Substitutions in a minibinder against an AraC family ligand binding domain

The target was an AraC family ligand binding domain-containing protein from Actinomycetes.

Target sequence: MFQALKVSDEMRPVLTAMLDALGEPPQVLTTDSPHPLVVHRIMGQITFVAAGTGLASLAGQAVELNPGDLFIMSPNCEHAFRCQRDALELRHWHWPQSLLQTDRIVLVEAFDIEAPR

Starting binder sequence: MKLLAPWEKQAKEAIKEYKKAKKSGDKKKAKKALKNAVRKVKRYLEAGELLHSIHEIMGPPMDDVKEEVDEFLSKKEKYKKIRDELKELRKQ

Predicted starting complex, target first:
Amino acid sequence: MFQALKVSDEMRPVLTAMLDALGEPPQVLTTDSPHPLVVHRIMGQITFVAAGTGLASLAGQAVELNPGDLFIMSPNCEHAFRCQRDALELRHWHWPQSLLQTDRIVLVEAFDIEAPR
Amino acid sequence: MKLLAPWEKQAKEAIKEYKKAKKSGDKKKAKKALKNAVRKVKRYLEAGELLHSIHEIMGPPMDDVKEEVDEFLSKKEKYKKIRDELKELRKQ
Repeated sequence: MFQALKVSDEMRPVLTAMLDALGEPPQVLTTDSPHPLVVHRIMGQITFVAAGTGLASLAGQAVELNPGDLFIMSPNCEHAFRCQRDALELRHWHWPQSLLQTDRIVLVEAFDIEAPR
Repeated sequence: MKLLAPWEKQAKEAIKEYKKAKKSGDKKKAKKALKNAVRKVKRYLEAGELLHSIHEIMGPPMDDVKEEVDEFLSKKEKYKKIRDELKELRKQ
């Protein structure tokens, strides 16, 4: 399950500062970047689109990625991200962060986001 | 970790600067400080609501966030009243 929100221009710097304090590095995707379908069994995740455009699959639903988009994903929400062109900058926060290296399952290594379900 | 503390600190500082400017009698400075205080209180409330929303949508408990969300919720109505009072003063 996921919920989508739009972050106002005024709040984008606030959210970015909070994410910086959390210490997870930005993810920058290009058109050549892999787009695996991933799931976390225990962790929740937010993903904020800081710059660029792209496409996501969130819980099997194709979703456009535009700057200011914020997605809040419960555990077991399958997700994949693909850059549309040039670069897509994503900011993530996982919790608990102690599981970042162990609670990640790649379901499909090259996932076709545009395929309907 | 205290994700909301910087924003609450800025809100408190902005309120103090408004009260100081108002007491000084400098109406132009007080009006500018009032606008800033409204903005900073609103920003704190929005940041807290965002963190609260993330916590509410999540499945399992988030131990490192729960305490901070509870603390925000205990202060939320106070800051909403302050925001609304400052907005009314800004109209004058």

All structures and binding outcomes described here were predicted by computation, and none was measured.

1. The first variant combined M1S, M58R and K80E. Binder M1 had rested on target L22 and M58 on target G44 and W95, while K80 had no stable contact. The variant ranked about level with the starting sequence and was not kept. S1 left the target and R58 only grazed target S74 and P75, but new packing of binder L51 on target M18 and binder P60 on target P96 may have compensated.

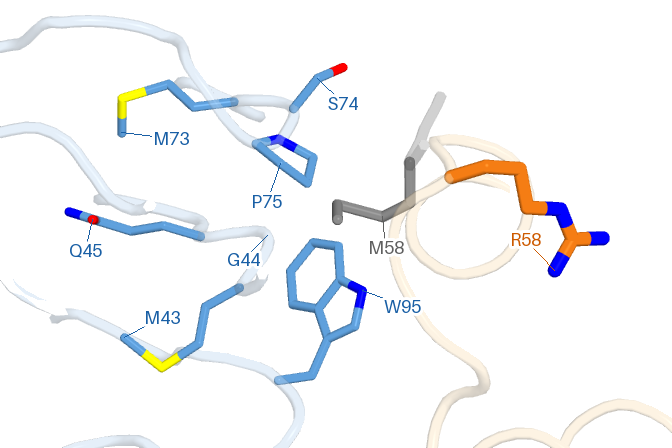
M58R near target G44, S74, P75 and W95, with the old side chain gray, the new one orange and target residues blue. Each close-up shows one of several predicted models, with close polar atoms joined by dashes; the text goes by what most predictions agree on, which may be fewer bonds.

2. L3N replaced an N-terminal loop leucine that lay against target M18, L22 and W93. The substitution was predicted to impair binding severely. No reliable pose emerged, probably because a polar amide suits this hydrophobic patch poorly.

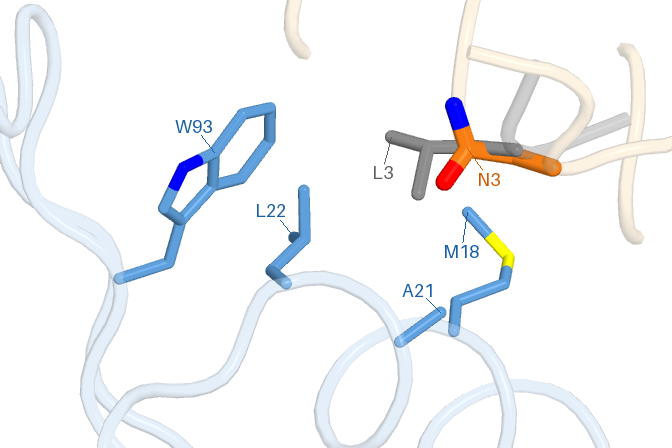
L3N beside target M18, L22 and W93.

3. P60V changed a proline in the loop after binder helix 2 that had no lasting target contact. This variant was a far better predicted binder and became the parent sequence. V60 packed against target P75 and W95, suggesting that a branched hydrophobic side chain, or a less constrained backbone, let the loop settle onto these rings.

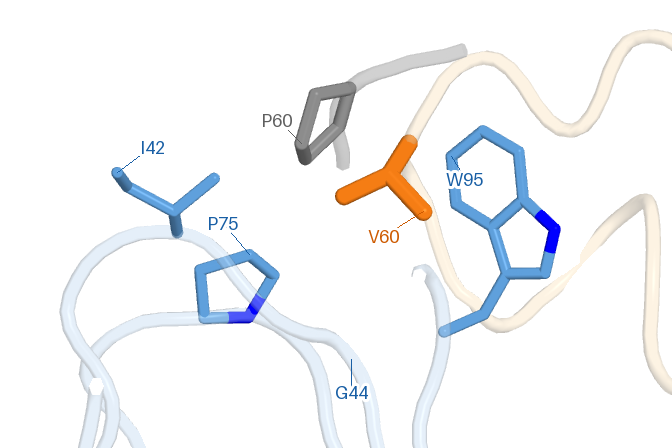
P60V with target G44, P75 and W95.

4. H55R altered a helix 2 residue that made no consistent contact with the target. It ranked better and was carried forward. R55 made no such contact either, although binder I54 gained packing on target I72, as did binder P61 on target W95. The benefit may therefore have been indirect.

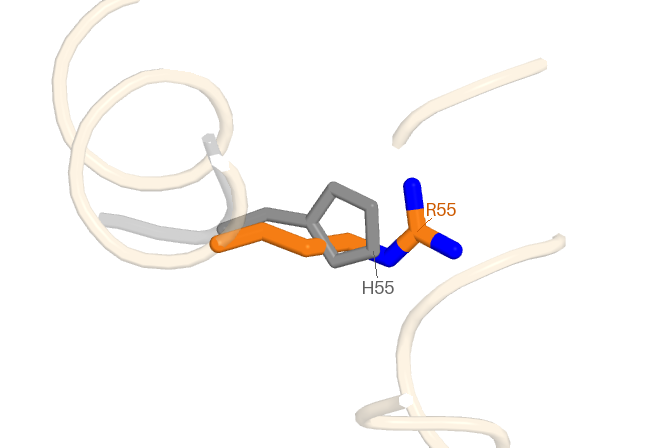
The H55R substitution in the binder.

5. E46F placed an aromatic ring where a helix 2 glutamate had touched target M11. Predicted binding was essentially unchanged, and the parent sequence was retained. F46 reached target V7, M11 and V14, and binder K42 formed a salt bridge with target E10. Loss of the contact between binder L3 and target M18 may have offset these gains.

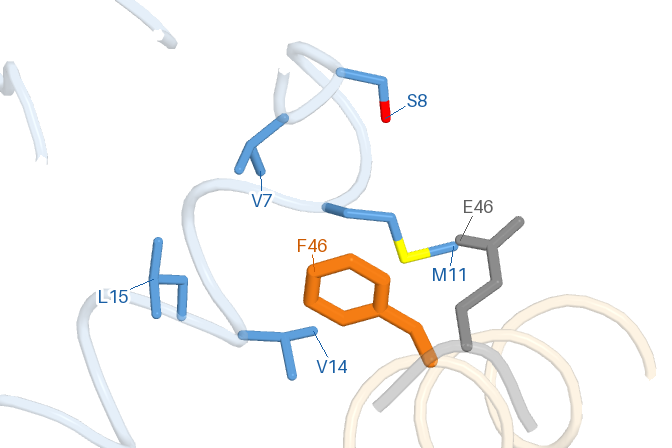
E46F beside target V7, M11 and V14.

6. M58S shortened a helix 2 side chain that lay on target G44 and Q45 in the parent sequence. The variant was expected to be a much weaker binder. S58 touched target W95, but binder P61 lost its packing on that tryptophan and binder D64 lost its hydrogen bond to it. In this background, serine apparently offered too little in return.

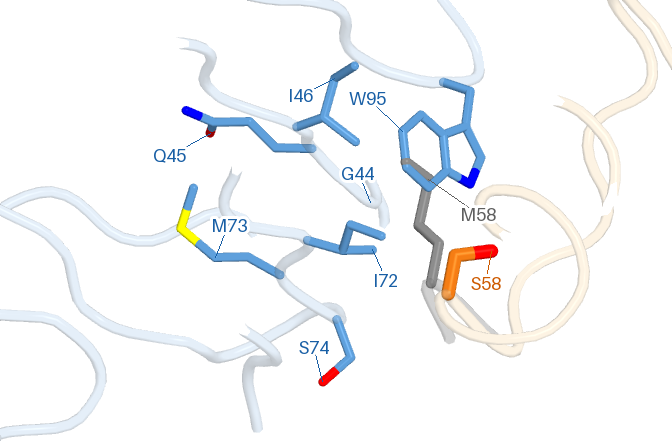
M58S near target G44, Q45 and W95.

7. V65F enlarged a loop residue that contacted target W93. It ranked far worse than the parent sequence. F65 lay on target W95 instead, and binder M1, L51 and D64 lost their contacts with target L22, W93 and W95, respectively. With these neighbors, the ring may have fitted only by displacing other parts of the binder.

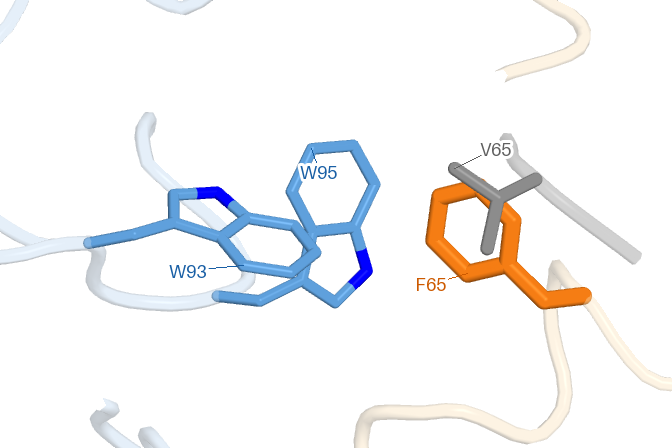
V65F with target W93 and W95.

8. I57Q introduced a polar side chain at a helix 2 position facing target Q3 and I72. The ranking hardly moved, and the substitution was not adopted. Q57 kept both contacts, so the carbon portion of glutamine could probably stand in for isoleucine at this partly polar site.

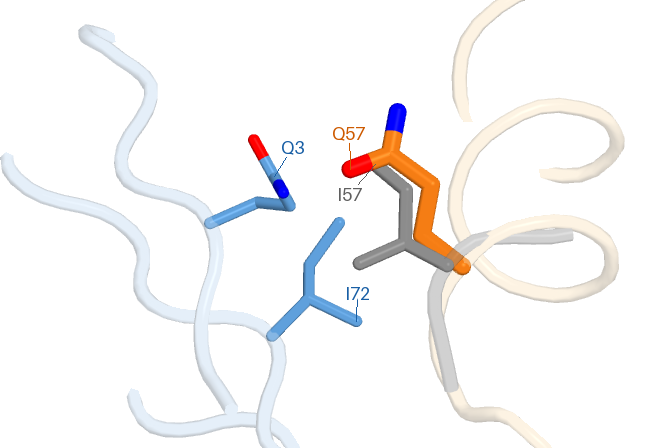
I57Q beside target Q3 and I72.

9. R43Q, S53E and I57V were made together in helix 2. Binder R43 had contacted target V14, S53 had grazed target I72, and I57 had lain against target Q3 and I72. The result was a far poorer predicted binder, with no dependable pose. A carboxylate beside hydrophobic target I72 was a plausible cause, but S53E was not tested alone.

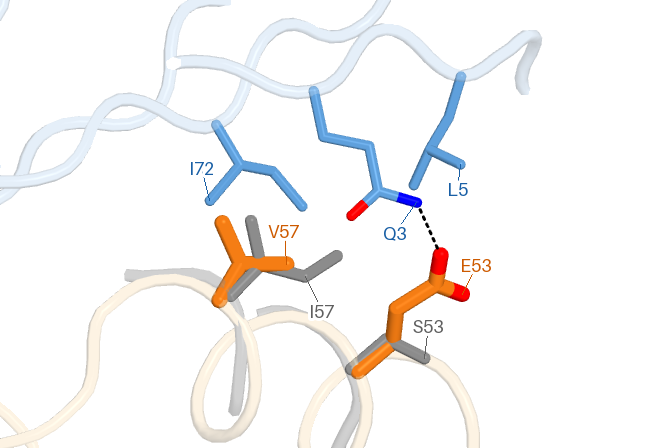
I57V and S53E near target Q3, L5 and I72.

10. M1L exchanged the binder's first residue, which rested on target L22, for another hydrophobic one. It was predicted to impair binding greatly. L1 still touched target L22, yet binder L51 left target W93 and binder V60 left target P75 and W95. The local contacts did not explain these losses.

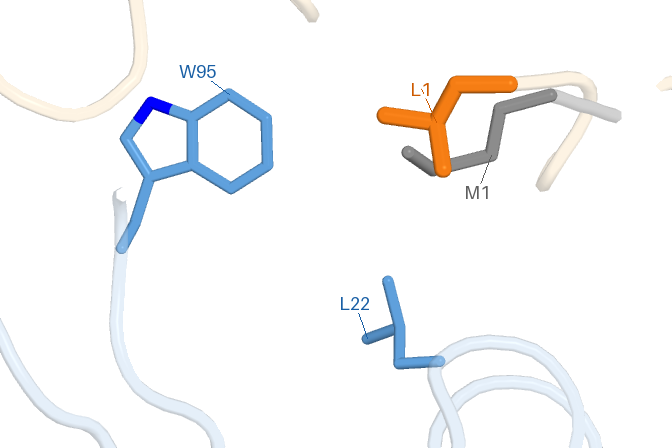
M1L with target L22 and W95.

11. W7Q, R43E and L86F changed one residue in each binder helix. W7 had covered target V14 and A17, R43 had touched target V14, and L86 had no stable target contact. Expected binding stayed about the same, as did the parent sequence. Q7 retained target V14, E43 met target M11 and V14, and F86 remained unengaged, while binder L3 lost target M18. Neither the indole nor the positive charge seemed essential in this combination.

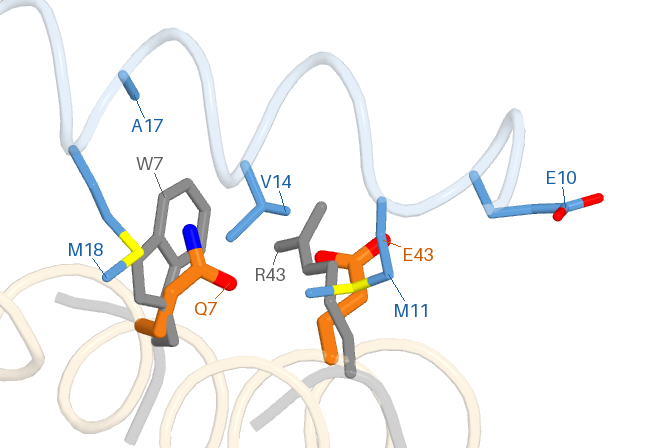
R43E and W7Q near target M11, V14 and A17.

12. L3K put a charge in place of the leucine contacting target M18 and L22. The variant ranked far worse and could not be placed reliably on the target. As with asparagine, the likely cause was a polar group meeting a nonpolar surface.

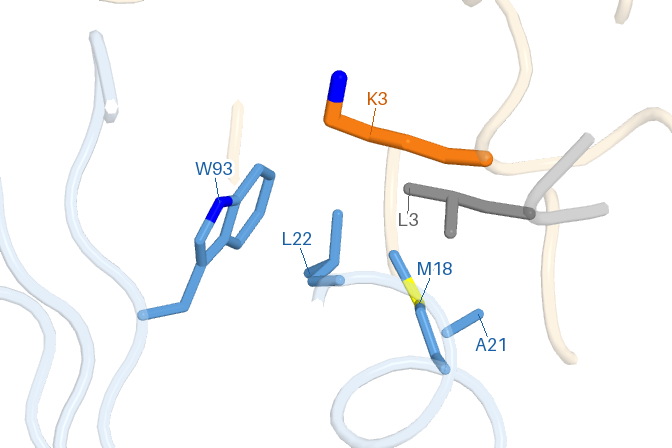
L3K beside target M18, A21 and L22.

13. L50A truncated a helix 2 leucine that only brushed target L5, M11, L15 and L70. A much weaker binder was predicted, and no convincing pose was found. Despite its light contacts, the leucine may have filled a hydrophobic hollow that alanine left empty.

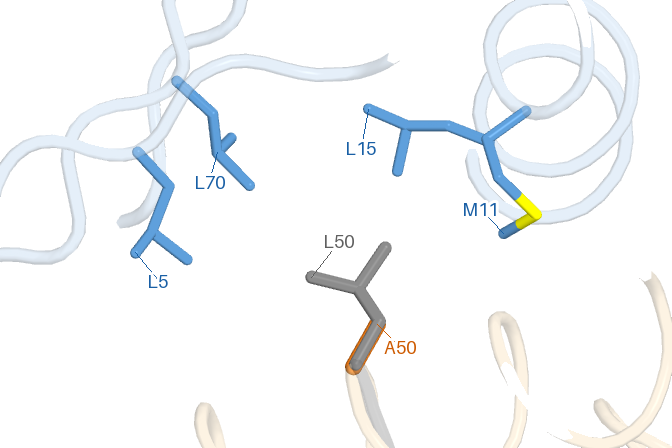
L50A, overlaid on the parent sequence's pose, with target L5, M11, L15 and L70.

14. E46L, S53V and M58S were combined. Binder E46 had touched target M11, S53 had skimmed target I72, and M58 had covered target G44 and Q45. This was a far poorer predicted binder. L46 contacted target E10 and M11, V53 grazed target L5 and I72, and S58 hydrogen-bonded to target W95. As with M58S alone, binder P61 and D64 lost target W95, and here binder I54 also left target I72. These losses apparently outweighed the gains, which included the salt bridge from binder K42 to target E10.

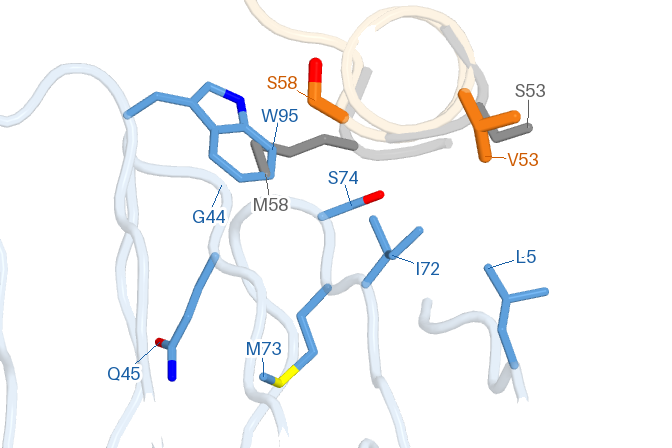
M58S and S53V near target L5, G44, I72 and W95.

15. E46F, M58S and V65F were introduced together. The original residues had contacted target M11, target G44 and Q45, and target W93, respectively. The combination was predicted to improve binding and became the parent sequence. F46 covered target V7, M11 and V14, and binder K42 paired with target E10. S58 touched target W95 and made a backbone hydrogen bond with target S74, while F65 bridged target L22 and W93. Binder P61 and D64 again lost their earlier contacts with target W95, so that loss was not always decisive. Singly, E46F had been neutral and the other two strongly unfavorable. The three probably acted jointly, perhaps because the smaller serine allowed a shift that accommodated both rings.

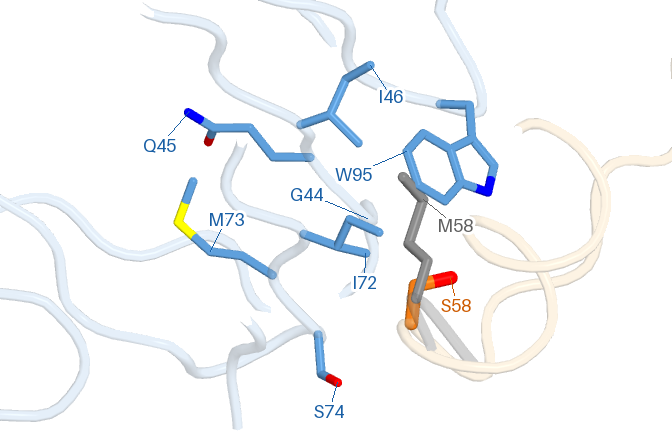
M58S with target G44, S74 and W95.

16. I57V trimmed the residue that lay on target Q3 and I72 and now shared a backbone hydrogen bond with target S74. The variant was a comparable predicted binder and was not retained. V57 preserved the packing without the hydrogen bond, suggesting that this bond contributed little.

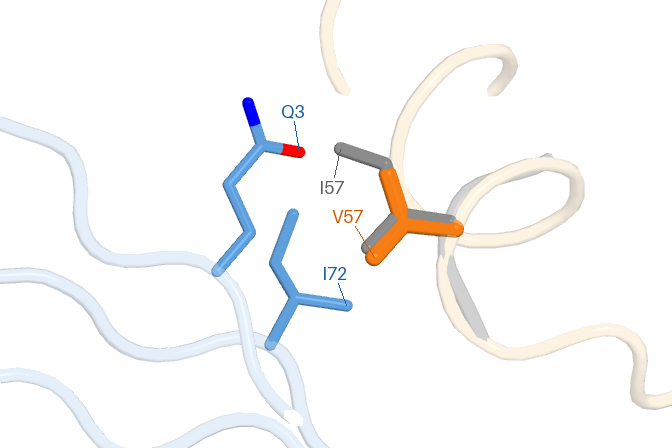
I57V beside target Q3 and I72.

17. L3K was tested in the new parent sequence, where L3 still contacted target M18 and L22. It again ranked far worse. This time a pose was obtained, in which K3 touched only target L22 and binder M1 had left target A21 and L22. The charge probably loosened the N-terminal loop from this hydrophobic patch.

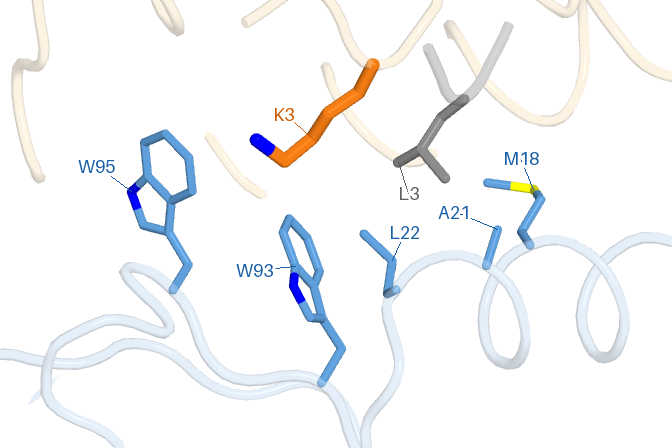
L3K near target M18, A21, L22 and W93.

18. M62V shortened a loop methionine spanning target W93 and W95. The variant was expected to be a weaker binder. V62 reached only target W95, and binder L3, L50 and V60 lost target M18, L70 and G44, respectively. Valine was probably too short to cover both rings, and new contacts from binder L51 and I54 to target W93 did not make up the difference.

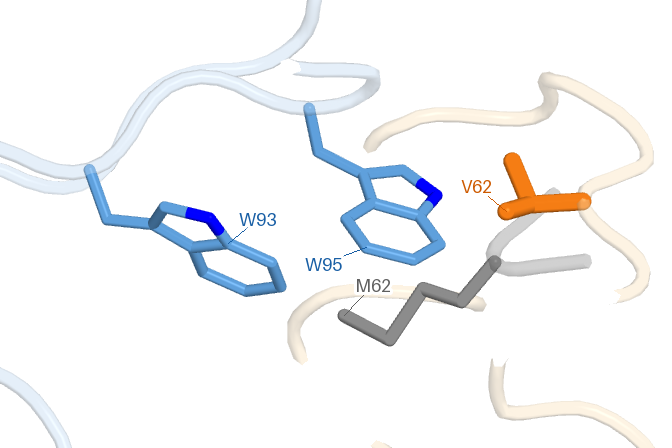
M62V with target W93 and W95.

19. W7Y, I57V and S58L were applied together. Binder W7 had contacted target V14 and A17, I57 target Q3 and I72, and S58 target W95, with the latter two also making backbone hydrogen bonds to target S74. Predicted binding was greatly impaired. Y7 moved to target M18 and L58 to target G44, while V57 kept its packing and added target S74. Both hydrogen bonds disappeared, and binder M1 and L3 lost contacts. Because I57V alone was neutral, W7Y, S58L or the combination was probably responsible.

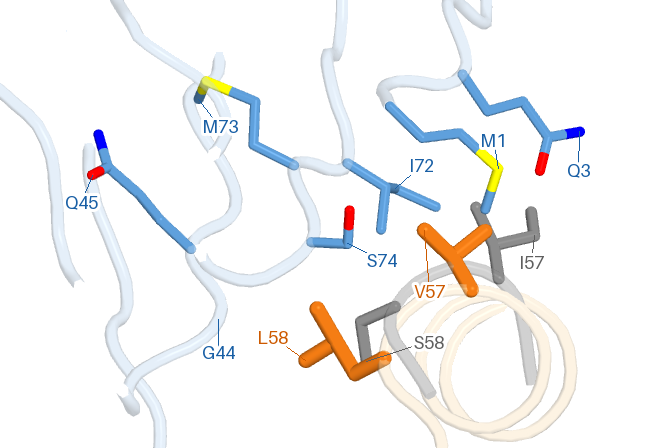
S58L and I57V near target Q3, G44, I72 and S74.

The best design was variant 15, which carried E46F, H55R, M58S, P60V and V65F. It ranked far better than the starting sequence, and its interface was predicted with confidence.

Final binder sequence: MKLLAPWEKQAKEAIKEYKKAKKSGDKKKAKKALKNAVRKVKRYLFAGELLHSIREISGVPMDDFKEEVDEFLSKKEKYKKIRDELKELRKQ

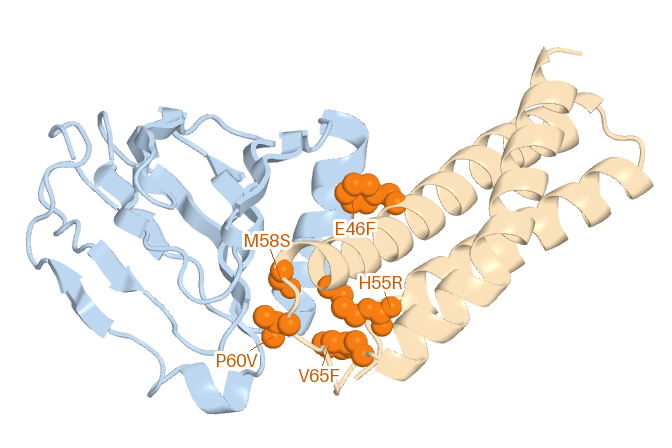
The final complex, with the target pale blue, the binder pale orange and side chains that differ from the start as orange spheres.

Overall, the predictions favored a largely hydrophobic interface carried by binder helix 2, the following loop and the N-terminus. They favored methionine at binder position 1 and leucine at 3 against the target M18 and L22 patch, and leucine at 50 toward target L70. Binder I54, which was never varied, lay on target I46, I72 and W95. Around target W93 and W95, they preferred valine at binder position 60 and the long methionine at 62. Arginine at 55 helped without a steady contact, whereas phenylalanines at 46 and 65 and serine at 58 helped only as a set. Position 57 accepted glutamine or valine, and positions 7 and 43 tolerated a polar pair. The predictions argued against polar or charged residues at 3, leucine at 1, shorter side chains at 50 or 62, and M58S or V65F on its own.